# Designing a minibinder against an Lrp/AsnC family regulator

An exposed β-strand beside a helical surface poses a double chemical problem: its backbone needs hydrogen-bond partners, while the surrounding side chains need neighbours of matching shape and polarity. Here that site belongs to an Lrp/AsnC family transcriptional regulator from Candidatus Bathyarchaeota archaeon.

Target sequence, possibly a single domain: MIVTYWGIPKWGRGFLVCAYVLIQAALGKALNVVKEGSKIEGVKSASAVTGAYDVVAVVEVKEISGIADLVVNKIHQIEGVRSTQTLICVA

Starting minibinder, 94 residues: DVTVLRRIKYRDFTVQIERVRGKDGTYIRITITYRMKSGKLNSVAIPLSKKDANKKILRNILRNLFLVASGGVDKEIEEFIDILADILKELLNN

Computed backbone of the complex, before any changes:
């Protein structure tokens, strides 16, 4: 069994890879990011938050490449998204 | 208390390796930031410790980080990963 920081062994049946995507949004766009982000397959939830980031999305996908696709091709396409930082769940 | 150990610019990536001293001990954090053609930033970060000081493990971790940051890993990135793995292994053991 190979257990890595991405959390799912390649040869084993892991249901989900987990990540937190921290999003900085343009002024006045955080709620749009929450609304549109919540519609994306693989986004379990999206919340407006206080602090250095404006939105936190909880992401669950079958494999790590799904996180890449979701972040690059979906989240970054939402009007108002300026930057993201992805924190991959490791435990 | 955070000390930046390395900051490496490579293509549209910035790799930052930091030593982080927290209440539960000291660890290494690697952050890979990719500047997309739109100008938007996509970064990914993960903590590492001496348990990860193995080149095969580090190359696998790095490959996944570059995949999340940019969406793909080409041959030039694989060669860069090999170099980064050696750097990380050395830093994790010191």
């Amino acid at each position: 069994m190979i257990v890595t920081y991405w959390g799912i062994p390649k040869w084993g049946r892991g249901f989900l890879v987990c990540a937190y995507v921290l999003i900085q949004a343009a002024l006045g766009k955080a709620l749009n990011v929450v609304k549109e982000g919540s519609k994306i397959e693989g986004v379990k939830s999206a919340s407006a938050v206080t602090g250095a980031y404006d939105v936190v999305a909880v992401v669950e996908v079958k494999e790590i490449s799904g996180i890449a696709d979701l972040v690059v091709n979906k989240i970054h396409q939402i009007e108002g998204v300026r930057s993201t930082q992805t924190l991959i769940c490791v435990a | 208390d955070v000390t930046v150990l390395r900051r490496i610019k490579y293509r549209d990536f910035t790799v930052q390796i930091e030593r982080v001293r927290g209440k539960d001990g000291t660890y290494i954090r690697i952050t890979i930031t990719y500047r997309m053609k739109s100008g938007k930033l996509n970064s990914v970060a993960i903590p590492l410790s001496k348990k990860d000081a193995n080149k095969k493990i580090l190359r696998n971790i790095l490959r996944n980080l570059f995949l999340v940051a940019s969406g793909g890993v080409d041959k030039e990135i694989e060669e860069f990963i090999d170099i980064l793995a050696d750097i990380l292994k050395e830093l994790l053991n010191n």

The binder's fourth strand pairs with target Thr84 and Thr86, and its first helix rests against the target helix bearing Ile64. All structures and outcomes here are computed predictions of the interface, with no experimental support. Each mutant is built from, and compared with, the working design, the best so far. Substitutions are always in the binder.

## Ser43 to His and Asn64 to Lys

Problem: Does this pair leave binding unchanged?

Solution: No, predicted binding falls sharply. Ser43 hydrogen-bonds with target Thr84 and Thr86 and touches Gln85, while helix residue Asn64 meets target Trp6 and Ile64. The mutant cannot be placed reliably. Larger side chains may crowd the interface, but neither can be singled out.

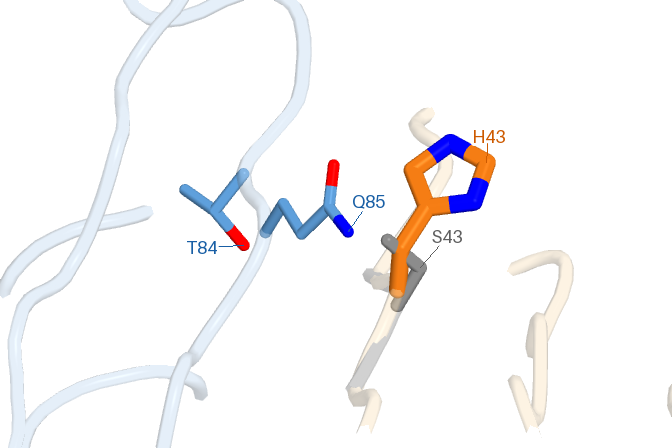
Ser43 to His, with the old side chain gray, the new one orange, and target Thr84 and Gln85 blue. Each close-up shows one of several predicted models, with close polar atoms joined by dashes; the discussion ignores those that don't recur across predictions.

## Val44 to Gln and Asn64 to Gly

Problem: How does this mutant compare with the working design?

Solution: It probably underperforms by a wide margin. Strand residue Val44 normally rests on target Thr86 and Ile88, and now no dependable complex emerges. Glutamine may be too polar there, and glycine may loosen the helix.

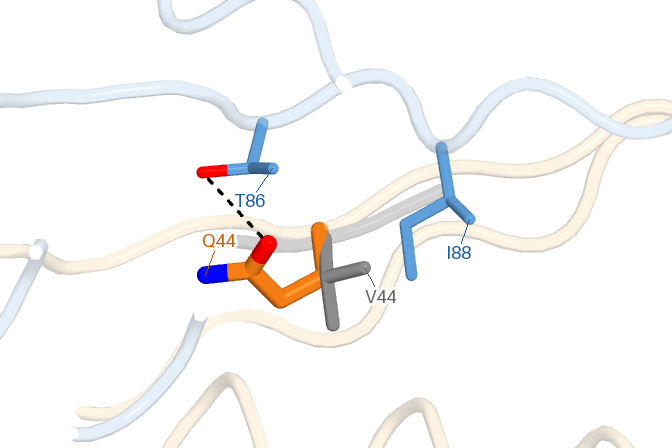
Val44 to Gln, with target Thr86 and Ile88.

## Met36 to Tyr and Val44 to Leu

Problem: Are these substitutions deleterious to binding?

Solution: Yes, severely so in the prediction. Met36, on the third strand, originally touches target His76, but the mutant's placement is uncertain. Leucine keeps position 44 hydrophobic, so any harm it does probably comes from its size or the loss of valine's strand-favouring β-branch.

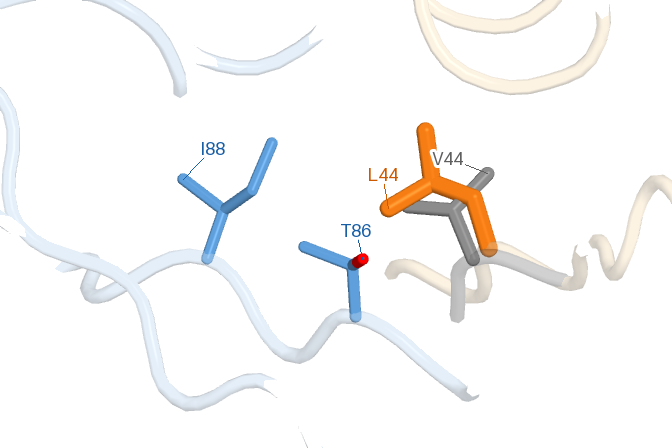
Val44 to Leu, with target Thr86 and Ile88.

## Asn60 to Leu and Ser70 to Val

Problem: Does this pair push affinity up or down?

Solution: Neither direction, the prediction suggests. On the helix, Leu60 settles against target Trp6, which asparagine only grazes, while Val70 loses serine's faint contact with target Val72. The effects may be small or may cancel, and neither substitution is kept.

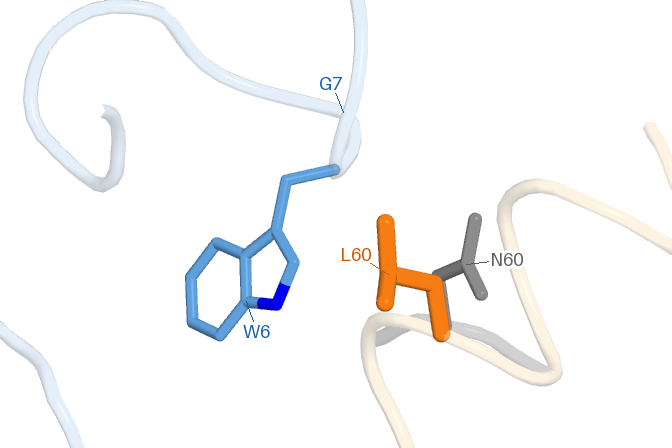
Asn60 to Leu, with target Trp6 and Gly7.

## Val44 to Glu

Problem: Does Val44 to Glu leave binding unchanged?

Solution: No, modelled binding drops steeply. Valine's packing against target Thr86 and Ile88 gives way to an unreliable complex. Burying a carboxylate there is probably costly, and this lone substitution shows that position 44 matters in itself.

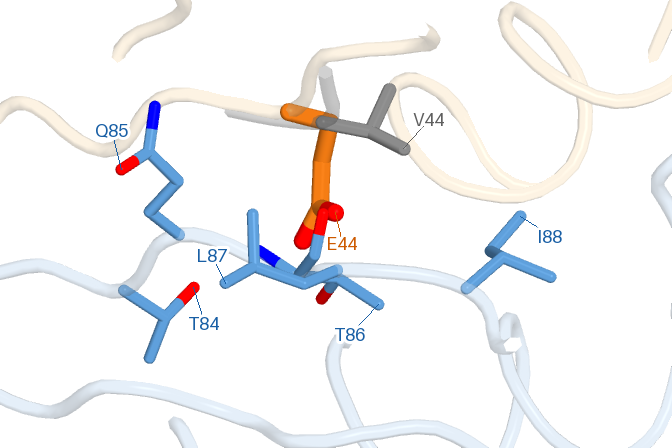
Val44 to Glu, overlaid on the earlier design's pose, with target Thr86 and Ile88.

## Asn42 to Leu

Problem: How does Asn42 to Leu fare against the working design?

Solution: It probably underperforms. Strand residue Asn42 lies against target His76 and hydrogen-bonds to Thr84. Leucine is similar in size but its side chain cannot form that bond, which may explain why no convincing bound arrangement appears.

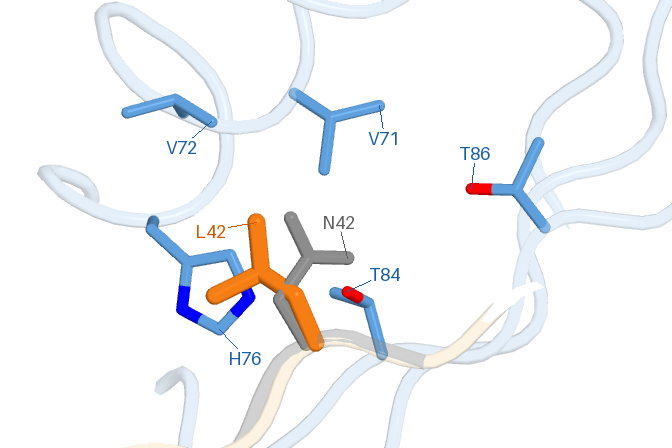
Asn42 to Leu, with target Val72, His76 and Thr84.

## Asn60 to Glu

Problem: Is Asn60 to Glu deleterious to binding?

Solution: No; it is predicted to be advantageous, and Glu60 joins the working design. Asparagine brushes target Trp6, whereas glutamate has no lasting partner. Elsewhere, binder Val68 gains contact with target Ala68. An effect on the helix or on overall charge is possible, but the contacts at position 60 do not explain the gain.

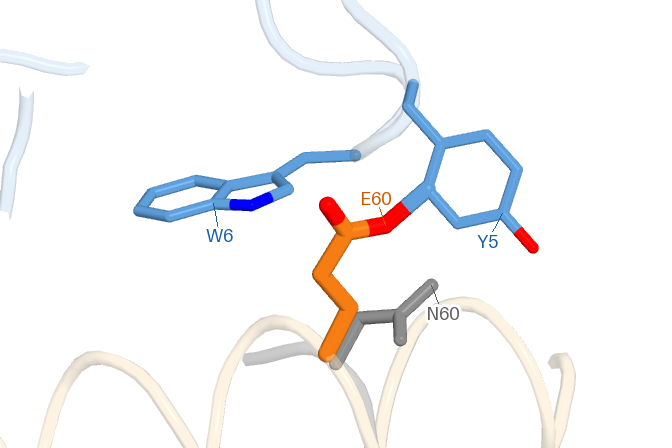
Asn60 to Glu, with target Tyr5 and Trp6.

## Lys40 to Met

Problem: Does Lys40 to Met move affinity up or down?

Solution: Down, by prediction. From the pairing strand, Lys40 hydrogen-bonds to the backbone of target His76 and Val81. Methionine lies against target His76 and Arg82 but lacks the ammonium group, and its packing apparently cannot replace those bonds.

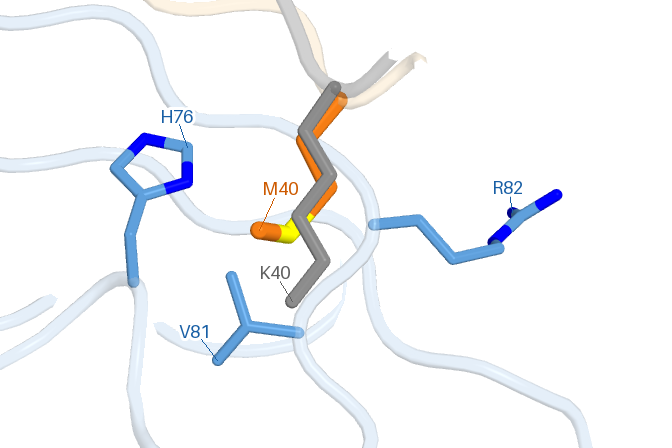
Lys40 to Met, with target His76, Val81 and Arg82.

## Asn42 to Lys and Ile61 to Met

Problem: Is binding unchanged by this pair?

Solution: No, expected binding goes far down, and the docking becomes uncertain. Helix residue Ile61 has no persistent target contact in the working design, so suspicion falls on losing Asn42's bond to target Thr84. Met61 could also disturb the fold.

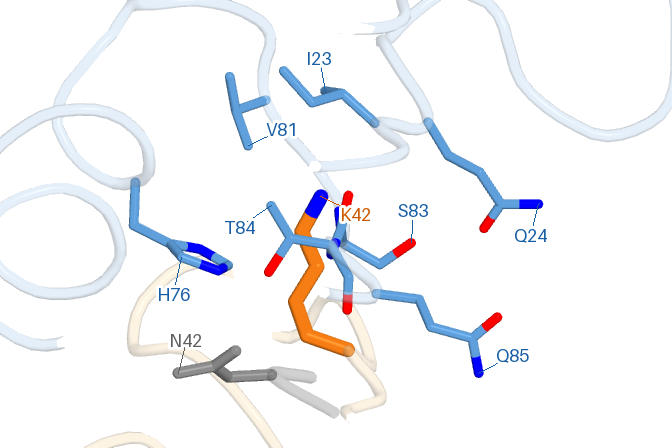
Asn42 to Lys, overlaid on the earlier design's pose, with target His76, Val81 and Thr84.

## Leu41 to Ile and Asp52 to Tyr

Problem: How does this mutant measure up to the working design?

Solution: It probably matches it, and is not kept. Ile41 retains backbone pairing with target Thr84, adds pairing with Arg82 and touches Ser83. However, binder Lys40 loses its bond to target Val81, and loop residue 52 stops grazing target Trp6 and Ile8. Gains and losses may balance.

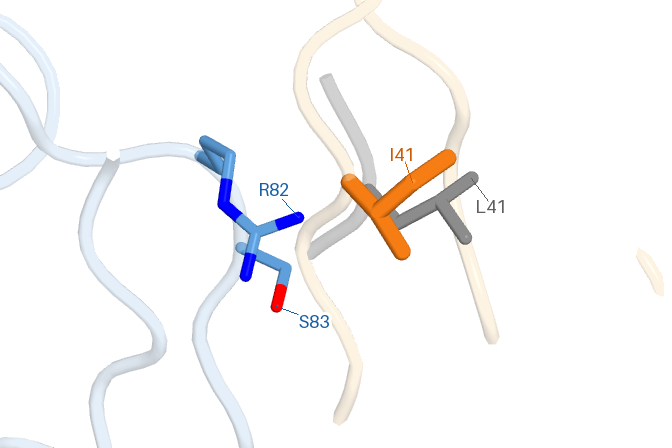
Leu41 to Ile, with target Arg82 and Ser83.

## Asp52 to Trp

Problem: Does Asp52 to Trp harm binding?

Solution: No, it is computed to be neutral, so Asp52 stays. The large indole trades aspartate's faint contacts for packing against target Pro9 and Val90. Extra contact from this loop seems to add little.

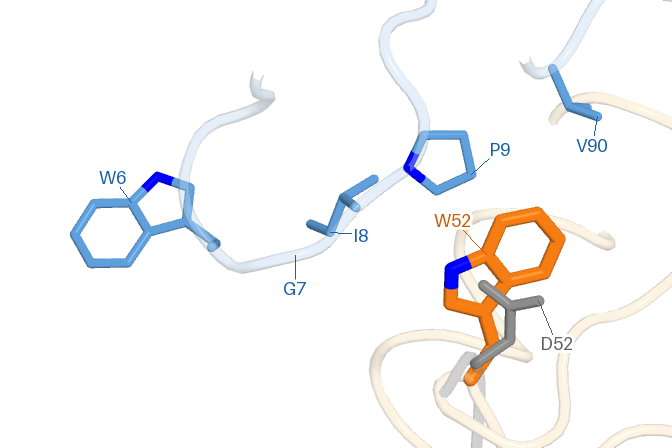
Asp52 to Trp, with target Trp6, Ile8, Pro9 and Val90.

## Lys51 to Glu and Glu60 to Lys

Problem: Which way do these charge reversals push affinity?

Solution: Predicted affinity goes down. Loop residue 51 loses a light touch on target Ile8, position 60 still lacks a steady partner, and binder Ile57 gains contact with target Ile2. These contacts offer no clear explanation, though losing the previously helpful Glu60 may contribute.

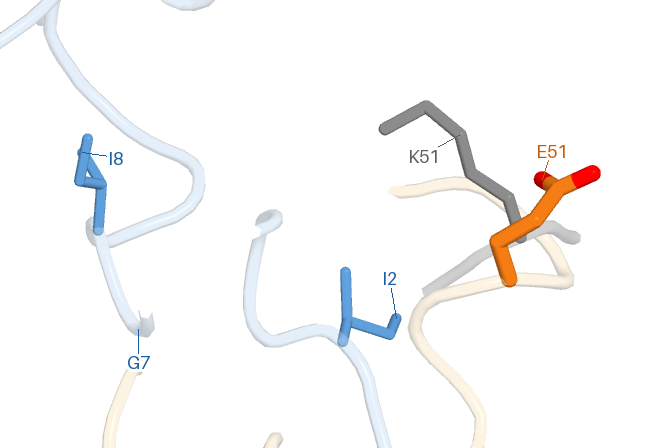
Lys51 to Glu, with target Ile2, Gly7 and Ile8.

## Leu67 to Gly

Problem: Does Leu67 to Gly leave binding unchanged?

Solution: No, modelled binding goes down. Helix residue Leu67 rests on target Ser65, whereas glycine only skims target Ala68. Binder Val68 also loses contact with target Ile64. Removing the side chain probably both thins the packing and makes the helix more flexible.

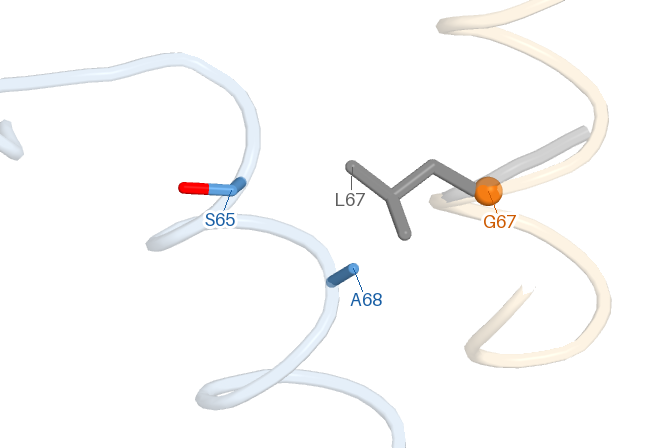
Leu67 to Gly, with target Ser65 and Ala68.

## Ala45 to Leu and Val68 to Ile

Problem: How does this pair compare with the working design?

Solution: It probably outperforms it, and both substitutions carry forward. Leu45 keeps alanine's backbone pairing with target Thr86 and reaches Gln85 and Leu87. Ile68 keeps valine's contacts with target Ile64, Ile67, Ala68 and Thr86 and adds Ile88, which binder Val44 releases. Fuller hydrophobic packing plausibly helps, though the credit cannot be divided.

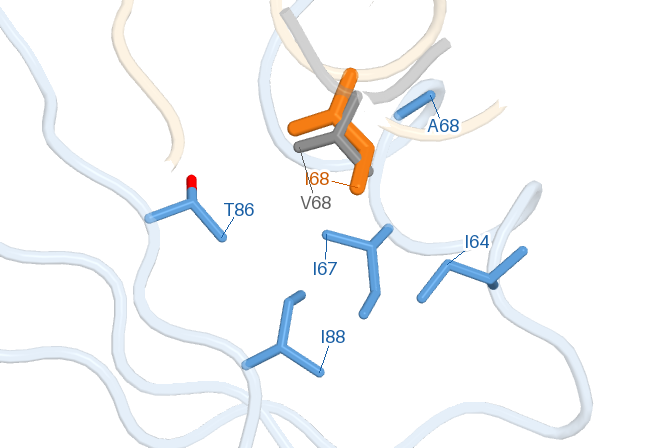
Val68 to Ile, with target Ile64, Ile67, Ala68, Thr86 and Ile88.

## Met36 to Tyr and Ile46 to Val

Problem: Is this pair deleterious to binding?

Solution: No; the prediction finds it advantageous, and both are kept. Tyr36 touches target His76 as methionine does, while strand residue 46 moves from target Trp6 to Ile88. Binder Ser43 swaps a hydrogen bond to target Gln85 for packing, and binder Ile61 and Asn64 release target Tyr5 and Trp6, respectively. Fit along the strand may matter more than those aromatic contacts.

Neither substitution is isolated. Still, tolerance of Tyr36 here suggests that Leu44 causes the earlier loss with Met36 to Tyr, although the backgrounds differ.

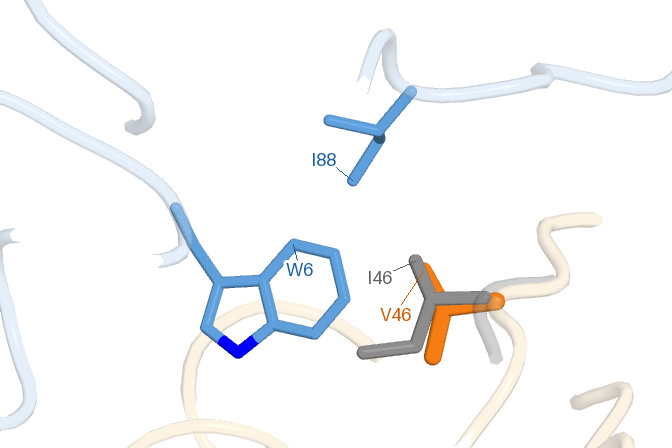
Ile46 to Val, with target Trp6 and Ile88.

## Leu48 to Val and Ile68 to Met

Problem: Do these substitutions send affinity up or down?

Solution: Down, as computed, so neither is kept. Strand residue 48 has no stable target contact either way. Met68 keeps isoleucine's contacts on the target helix but exchanges target Thr86 for Ile88. Flexible methionine may fit less snugly, or Val48 may alter the binder's own packing.

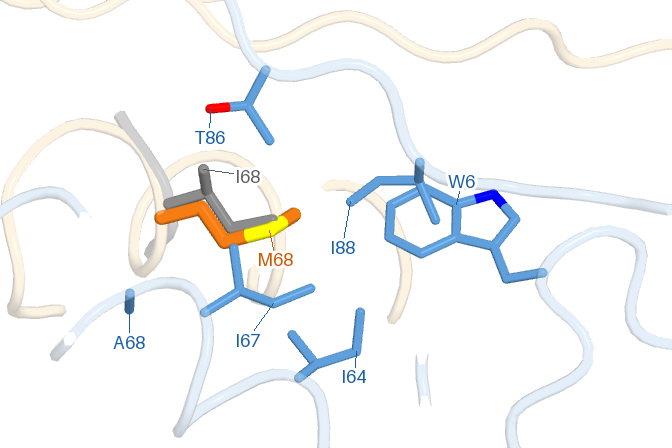
Ile68 to Met, with target Ile64, Ile67, Ala68, Thr86 and Ile88.

## What the target asks of a binder

The best design carries Met36 to Tyr, Ala45 to Leu, Ile46 to Val, Asn60 to Glu and Val68 to Ile. It is predicted to be far better than the start, with a confidently modelled interface.

Final sequence: DVTVLRRIKYRDFTVQIERVRGKDGTYIRITITYRYKSGKLNSVLVPLSKKDANKKILREILRNLFLIASGGVDKEIEEFIDILADILKELLNN

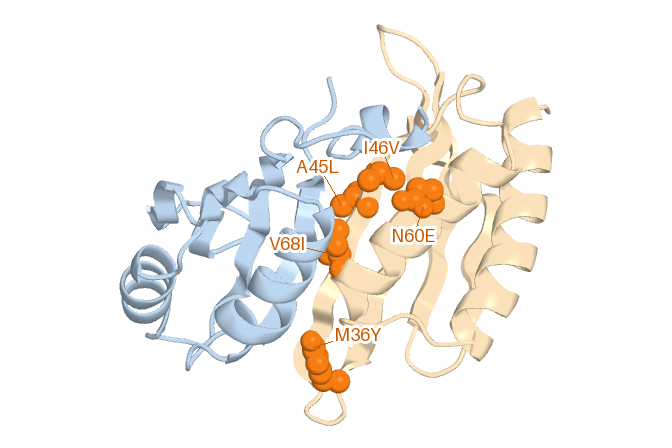
The final complex, with the target pale blue, the binder pale orange and side chains that differ from the start as orange spheres.

The predictions favour a binder strand whose residues 41, 43 and 45 pair with the backbone of target Arg82, Thr84 and Thr86. One end prefers hydrogen-bonding side chains: Lys40 for the backbone of target His76 and Asn42 for target Thr84, with Tyr36 accommodated nearby. The other end prefers hydrophobic ones: compact Val44 and Val46 against target Ile88, and Leu45 across target Gln85 and Leu87.

On the binder helix, the predictions favour branched aliphatic Leu67 and Ile68 against target residues 64 to 68, plus Glu60 for reasons that remain unclear. Support for the new residues at 36, 45, 46 and 68 comes only from pairs.

They disfavour glutamate at 44, nonpolar replacements at 40 or 42, and glycine at 67. Paired substitutions also caution against enlarging Ser43 or Val44 and against replacing Asn64, while aromatic bulk at loop position 52 brings no predicted benefit.